The starting design is a minibinder of 79 residues: two long helices followed by a C-terminal loop. Its target is an N-acetyltransferase from Lactococcus, an enzyme of the family that moves acetyl groups onto other molecules; the sequence shown may be one domain of it.

Target sequence: MKHEKQDLSALTEKLIIENVNLSVLTEVMMIETTGFSAEEAATETAMRERIEKVQDTFLVAKTDSGKVVGFIVACASKVRYITDELFENVRKNEEADDYLLVLSLAVLPEFQHQGIAGKLLFALENVAKKQQRKAISLTCLAEKVGFYEANGYCNEGVSTSSHAREIWYNLVLELAY
Starting binder sequence: NNEEQREMYRIMSRVEDEFVRVLDEISKLKKESSDEEERERLEEEEEEIEEDEEEFIELVFLFYELFDPDDDGSVRVRR

The binder lays both helices against a target helix that presents Phe122, Glu125, Asn126, Lys129 and Lys130. From helix 1, binder Tyr9 and Ser13 hydrogen-bond to target Glu125, and binder Asp17 forms a salt bridge with target Lys129. From helix 2, binder Glu53 pairs with target Lys130, binder Glu65 pairs with target Lys119, and binder Val60 and Tyr64 cover target Phe122. The loop, binder residues 70 to 79, runs past target His113, Leu105 and Phe36. The structures are models, and every effect on binding described here is a computed estimate of interface quality, not a laboratory result.

Each trial changes the best design so far, called the reference. At first, that is the starting design.

Trial 1. Binder Arg76, in the loop, lies against target Phe36 and Glu40. What does the substitution arginine 76 to tyrosine do?

Result: It is predicted to boost binding, and it becomes the reference. The binder shifts its pose, and Tyr76 now sits against target Leu105, Ala117, Lys144, Phe147 and Tyr148, with its backbone hydrogen-bonded to Tyr148. A likely reason is that these mostly non-polar neighbours suit an uncharged side chain better than arginine.

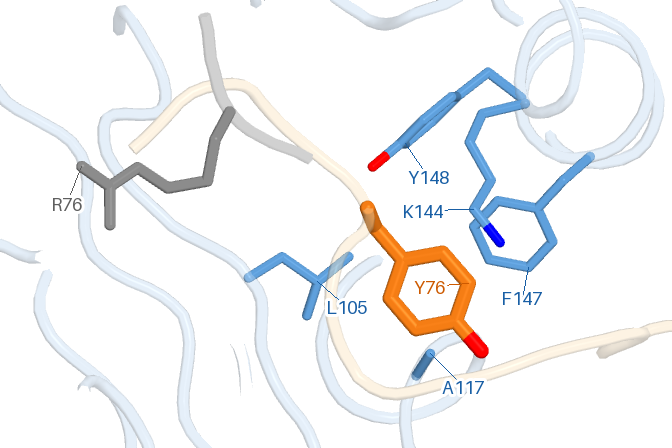
Arginine 76 to tyrosine, with the old side chain gray, the new one orange and target Leu105, Ala117, Lys144, Phe147 and Tyr148 blue; the old binder is laid onto the new pose. Dashes in these pictures mark polar contacts in a single prediction; the text follows the consensus of the predictions, so the two can differ.

Trial 2. Binder Phe56, on helix 2, makes only slight contact with target Phe122. Does phenylalanine 56 to methionine matter?

Result: Predicted affinity holds level, so the reference stays. Met56 has no lasting contact with the target. Phe56 was contributing little in this pose, which may be why its loss costs little.

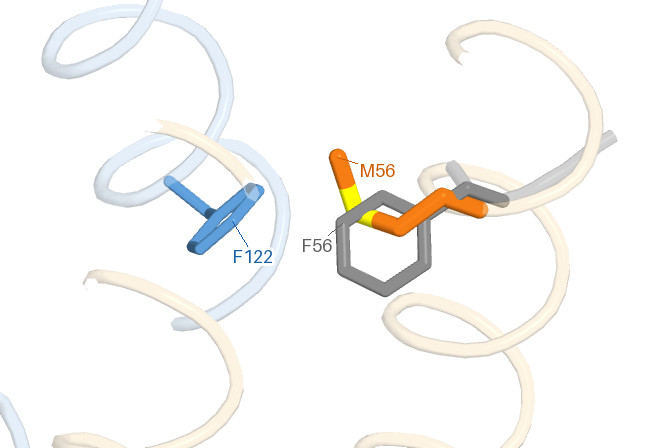
Phenylalanine 56 to methionine, with target Phe122.

Trial 3. Binder Asp71, in the loop, hydrogen-bonds through its backbone to target His113. Can aspartate 71 to proline be tolerated?

Result: It is expected to bind about as well as the reference, which is kept. Pro71 only grazes His113, and the hydrogen bond is gone. Small contact changes elsewhere, including binder Val75 moving onto target Leu105, may offset that loss.

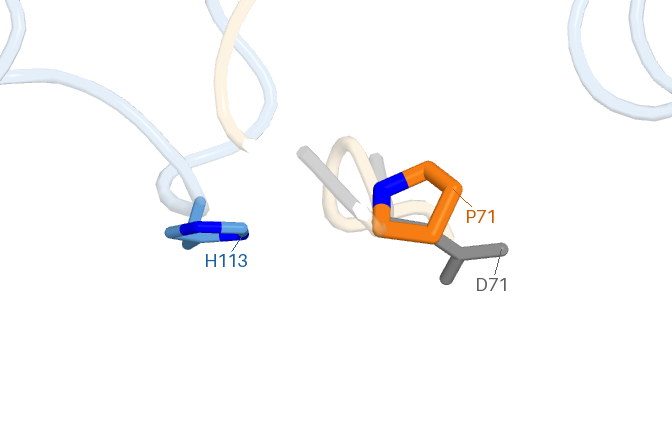
Aspartate 71 to proline, with target His113.

Trial 4. Binder Val20, on helix 1, rests on target Lys129 and Lys130. Is there anything to gain from valine 20 to methionine?

Result: No clear change is predicted, and the reference stands. The longer Met20 also reaches target Asn126 and Tyr177, and its backbone hydrogen-bonds to Tyr177. Meanwhile, binder Ser13 loses its backbone bond to Lys129 and binder Glu53 loses its salt bridge with Lys130, so gains and losses plausibly cancel.

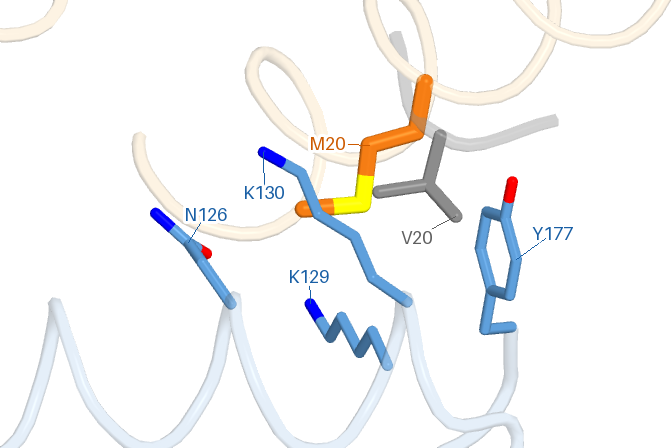
Valine 20 to methionine, with target Asn126, Lys129, Lys130 and Tyr177.

Trial 5. Two substitutions come together: glutamate 16 to tryptophan and tyrosine 76 to tryptophan. Binder Glu16, on helix 1, touches target Phe122 and Asn126; binder Tyr76 holds the loop contacts described in trial 1. How does the pair fare?

Result: Predicted affinity falls, and the reference is unchanged. Trp16 hydrogen-bonds to target Asn126 and covers Lys129 and Lys130, but no longer meets Phe122. Trp76 leaves its former neighbours and only brushes target Thr139, Cys140 and Trp168. Tryptophan's bulk may fit poorly at 76, though the pair cannot show which change does the harm.

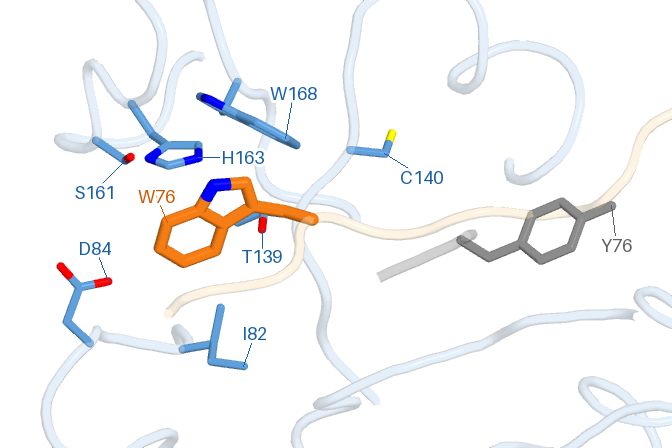
Tyrosine 76 to tryptophan, with target Ile82, Asp84, Thr139, Cys140, Ser161, His163 and Trp168; the old binder is laid onto the new pose.

Trial 6. Glutamate 65 to tyrosine is combined with leucine 66 to tyrosine, at the end of helix 2. Binder Glu65 has a salt bridge with target Lys119, while binder Leu66 has no lasting contact. Do two aromatic rings improve this end?

Result: The double mutant is expected to be a weaker binder, and the reference remains. Tyr65 moves onto target Leu11 and Gln114, and Tyr66 also meets Leu11. The new contacts do not seem to repay the lost charge pairing with Lys119.

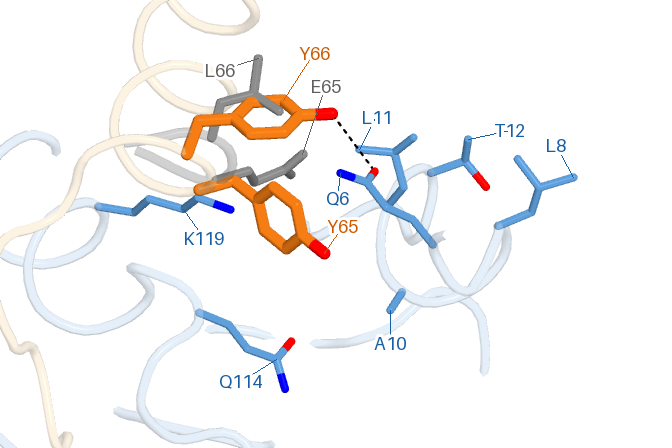
Glutamate 65 to tyrosine and leucine 66 to tyrosine, with target Gln6, Leu8, Ala10, Leu11, Thr12, Gln114 and Lys119.

Trial 7. Helix 1 takes glutamine 5 to glutamate and serine 13 to threonine. Binder Gln5 just grazes target Ala150; binder Ser13 hydrogen-bonds to target Glu125 and Lys129, and its backbone also bonds to Lys129. Are such small substitutions harmless?

Result: Together they are predicted to diminish binding, so the reference is retained. Glu5 loses its slight contact, and Thr13 keeps the bond to Glu125 but not those to Lys129. Losing those polar links is a plausible cause.

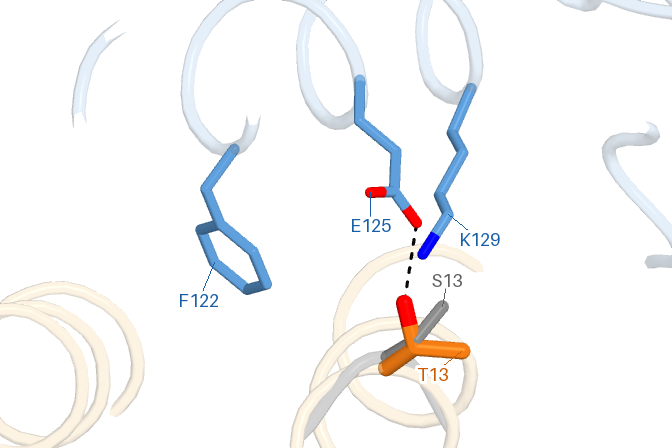
Serine 13 to threonine, with target Phe122, Glu125 and Lys129.

Trial 8. Serine 13 to threonine returns, now with glutamate 65 to glutamine. The old contacts are Ser13's bonds to target Glu125 and Lys129 and Glu65's salt bridge with target Lys119. What happens when Glu65 loses its charge but keeps its approximate size?

Result: Predicted affinity drops again, and the reference holds. Thr13 this time keeps its side-chain bonds to both Glu125 and Lys129, losing only the backbone bond. Gln65 merely skims target Gln114 and Lys119. The missing negative charge opposite Lys119 may matter, but the threonine is not ruled out.

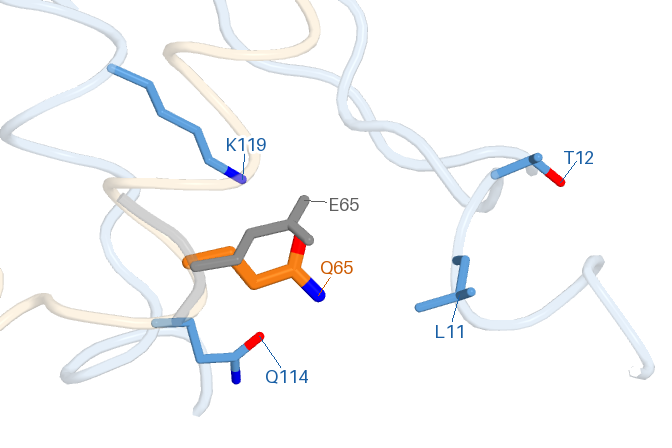
Glutamate 65 to glutamine, with target Leu11, Thr12, Gln114 and Lys119.

Trial 9. Glutamate 16 to proline is paired with leucine 66 to isoleucine. Binder Glu16 touches target Phe122 and Asn126; binder Leu66 has no lasting contact. Can helix 1 accept a proline here?

Result: The pair is expected to be a far weaker binder, and the reference stays in place. The model no longer settles on a dependable placement, so there are no new contacts to read. Proline disrupts helices, which probably explains much of the loss, though both changes are present.

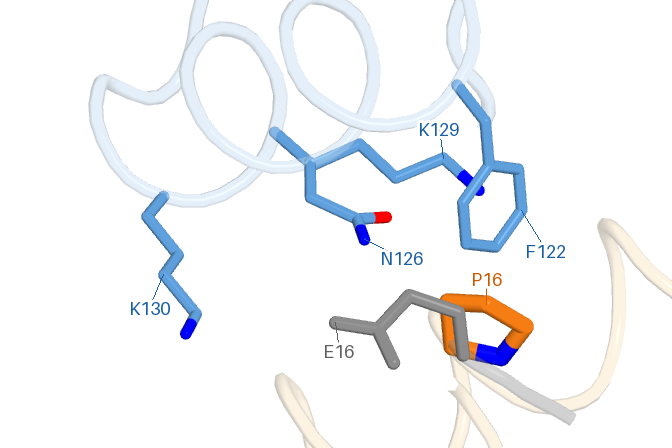
Glutamate 16 to proline, with target Phe122, Asn126, Lys129 and Lys130.

Trial 10. Glutamate 16 to tyrosine joins glutamate 65 to methionine. The starting contacts are Glu16 with target Phe122 and Asn126, and Glu65 with target Lys119. Can these two acidic residues be replaced at once?

Result: Binding is predicted to diminish greatly, and the reference is not replaced. Tyr16 lies on target Asn126 and Lys129 and hydrogen-bonds to Lys130, but misses Phe122. Met65 barely meets Leu11, Gln114 and Lys119. Methionine cannot pair with a lysine's charge, which may be part of the cost.

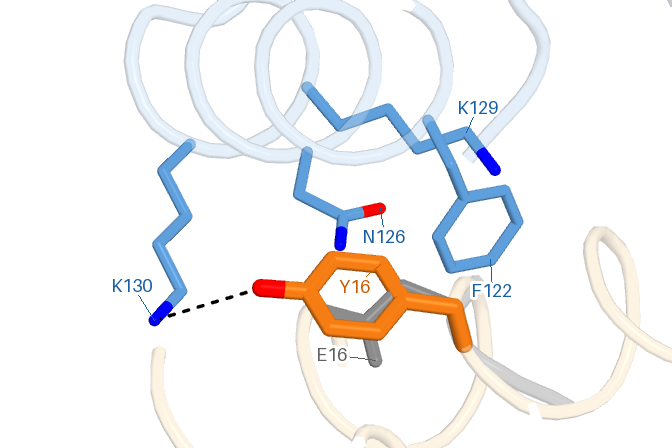
Glutamate 16 to tyrosine, with target Phe122, Asn126, Lys129 and Lys130.

Trial 11. On helix 2, glutamate 53 to asparagine is combined with glutamate 65 to tyrosine. Each glutamate forms a salt bridge, Glu53 with target Lys130 and Glu65 with target Lys119. What if both negative charges go?

Result: Predicted affinity falls sharply, and the reference is kept. The modelled placement becomes unreliable, so the new side chains cannot be assigned contacts. Removing two charges that face lysines is a reasonable explanation, but their separate shares are unknown.

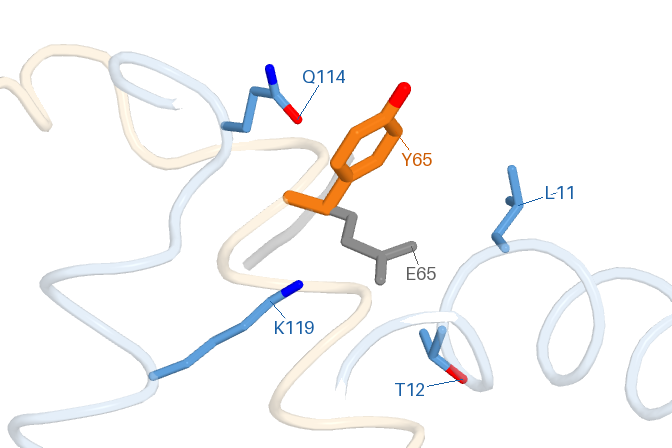
Glutamate 65 to tyrosine, with target Leu11, Thr12, Gln114 and Lys119.

Trial 12. Tyrosine 9 to histidine, on helix 1, comes with valine 75 to glycine, in the loop. Binder Tyr9 hydrogen-bonds to target Glu125 and lies on Asn151 and Gly152; binder Val75 rests on target Gly35 and Phe36. Do two smaller residues keep the grip?

Result: The double mutant is predicted to boost binding and becomes the new reference. His9 keeps the bond to Glu125 and adds one to the backbone of Asn151. Gly75 forms a backbone-to-backbone hydrogen bond with target Leu105. These added polar links may help, but the two contributions are not separated.

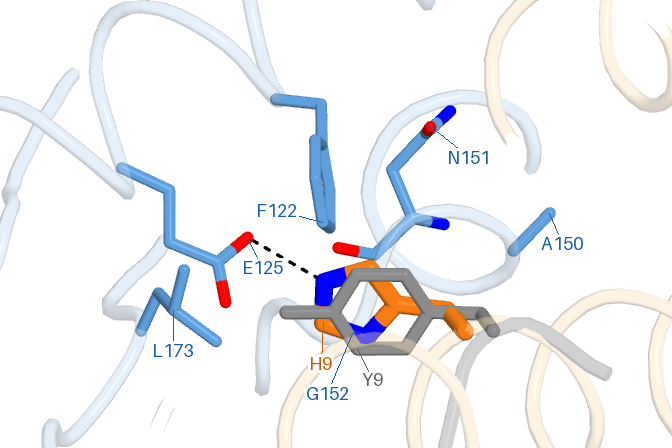
Tyrosine 9 to histidine, with target Phe122, Glu125, Ala150, Asn151, Gly152 and Leu173.

Trial 13. Helix 1 receives glutamate 16 to leucine and aspartate 24 to leucine. In the reference, binder Glu16 lies on target Asn126, and binder Asp24 lightly touches target Gln132. Does exchanging acids for leucines help?

Result: Predicted affinity rises, and this design is carried forward as the reference. Leu16 covers target Phe122, Glu125, Asn126 and Lys129, while Leu24 settles on Gln132. A compact non-polar side chain plausibly suits Phe122, which neither Trp16 nor Tyr16 touched. Leu24's share remains open.

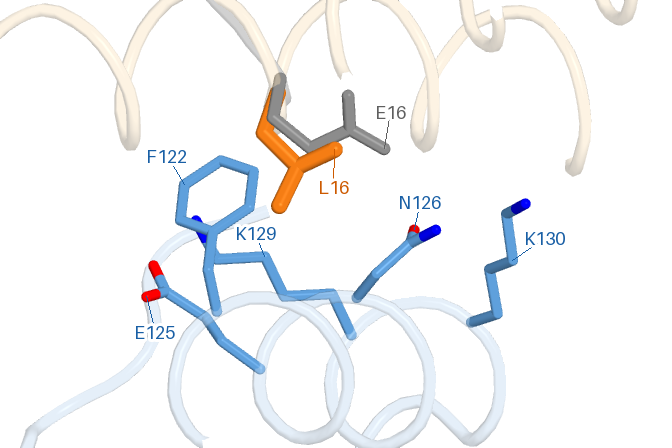
Glutamate 16 to leucine, with target Phe122, Glu125, Asn126, Lys129 and Lys130.

Trial 14. Valine 20 to methionine is tried again, alone, on the new reference. Binder Val20 still lies on target Lys129 and Lys130. Does the changed background alter the answer?

Result: This time it is expected to be a weaker binder, and the reference remains. Met20 again reaches target Tyr177, but Leu16 loses Glu125, Leu24 loses Gln132 and Glu53 loses its bond to Asn126. The larger side chain may disturb its neighbours' fit.

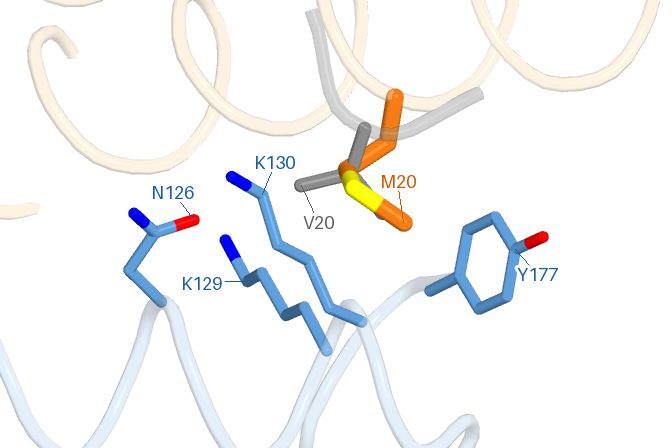
Valine 20 to methionine, with target Asn126, Lys129, Lys130 and Tyr177.

Trial 15. Isoleucine 57 to phenylalanine, on helix 2, is joined by serine 74 to glycine, in the loop. Binder Ile57 lightly touches target Phe122 and Asn126; binder Ser74 lightly touches target Gln112. Is a larger ring at 57 useful?

Result: Predicted binding is essentially unchanged, so the reference stays. Phe57 makes firmer contact with Phe122 and Asn126, while Gly74 still only grazes the target. Glu53's lost hydrogen bond to Asn126 may offset the gain.

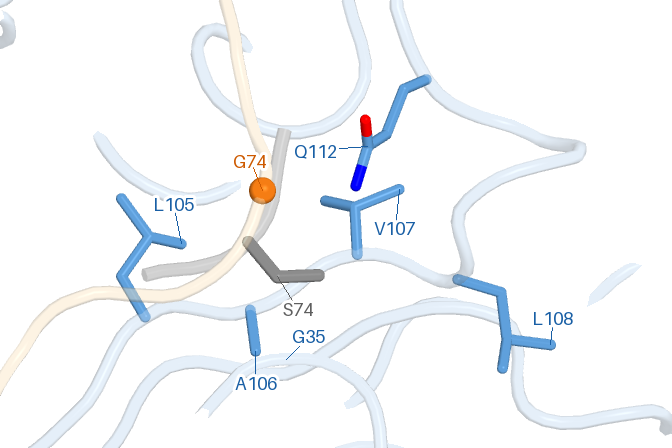
Serine 74 to glycine, with target Gly35, Leu105, Ala106, Val107, Leu108 and Gln112.

Trial 16. The loop is trimmed by tyrosine 76 to alanine and arginine 78 to alanine. Binder Tyr76 now has only light contacts, including target Leu105 and Tyr148; binder Arg78 forms a salt bridge with target Asp84 and lies on Phe87, His163 and Trp168. How much do these side chains contribute?

Result: The model sees no meaningful difference, and the reference is unchanged. Ala76 rests on target Lys144 and Tyr148, while Ala78 barely reaches Phe87, Leu103 and Thr139. The lost salt bridge would suggest a penalty, and the contacts do not clearly explain its absence.

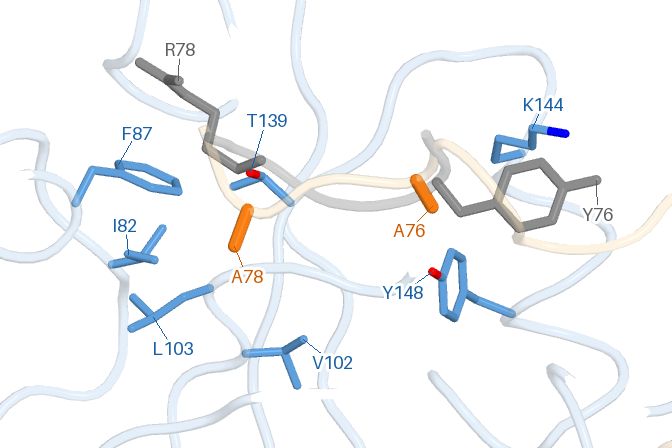
Arginine 78 to alanine and tyrosine 76 to alanine, with target Ile82, Phe87, Val102, Leu103, Thr139, Lys144 and Tyr148.

Trial 17. Arginine 78 to alanine appears again, with asparagine 2 to glutamate at the start of helix 1. Binder Asn2 lies on target Ala150; Arg78's contacts are those of trial 16. Does the new partner change the picture?

Result: Predicted affinity stays about the same, and the reference is kept. Glu2 touches target Gly146 as well as Ala150, and Ala78 retains Phe87 and Trp168. Those surviving contacts may soften the loss of the salt bridge.

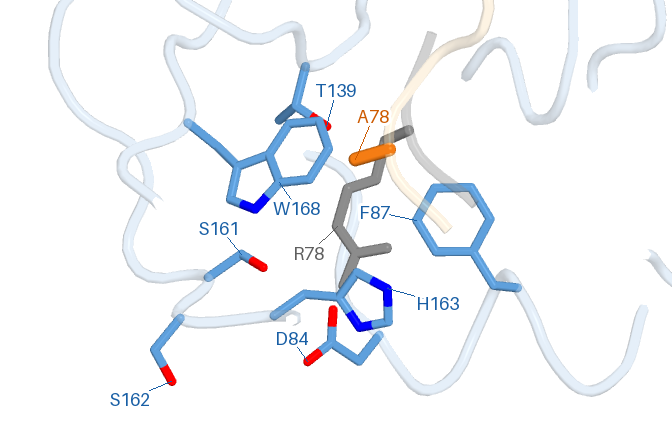
Arginine 78 to alanine, with target Asp84, Phe87, Thr139, Ser161, Ser162, His163 and Trp168.

The overall best is therefore the design from trial 13, which carries histidine 9, leucine 16, leucine 24, glycine 75 and tyrosine 76. It is expected to be a far stronger binder than the starting design.

Final binder sequence: NNEEQREMHRIMSRVLDEFVRVLLEISKLKKESSDEEERERLEEEEEEIEEDEEEFIELVFLFYELFDPDDDGSGYVRR

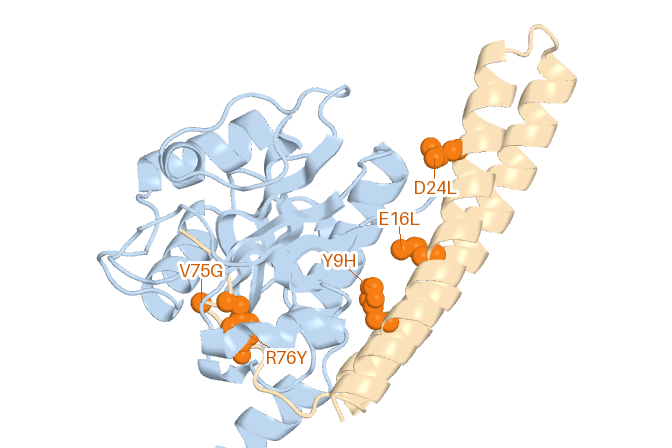
The whole final complex, with the target pale blue, the binder pale orange and the side chains that differ from the start shown as orange spheres.

What does this target want from a binder? The predictions favor two helices that combine non-polar contact with target Phe122 and negative charges facing its lysines. On helix 1, position 9 does well with a side chain that can hydrogen-bond to target Glu125, and histidine appears in the best design. Position 13 is best left as serine, since both pairs containing threonine lose ground. Position 16 favors leucine; proline, tryptophan and tyrosine all appear in weaker pairs. Valine is the safer choice at 20, where methionine is neutral in one background and harmful in another.

On helix 2, the models favor keeping glutamate at 65, facing target Lys119: every pair that replaces it is weaker. Glutamate at 53, facing target Lys130, also looks worth keeping, on the evidence of a single pair. In the loop, tyrosine at 76 improves on arginine, tryptophan is doubtful, and alanine appears in a neutral pair. Arginine 78 seems replaceable despite its salt bridge. Above all, avoid proline within helix 1, and avoid giving up charges that face lysines merely to add bulk.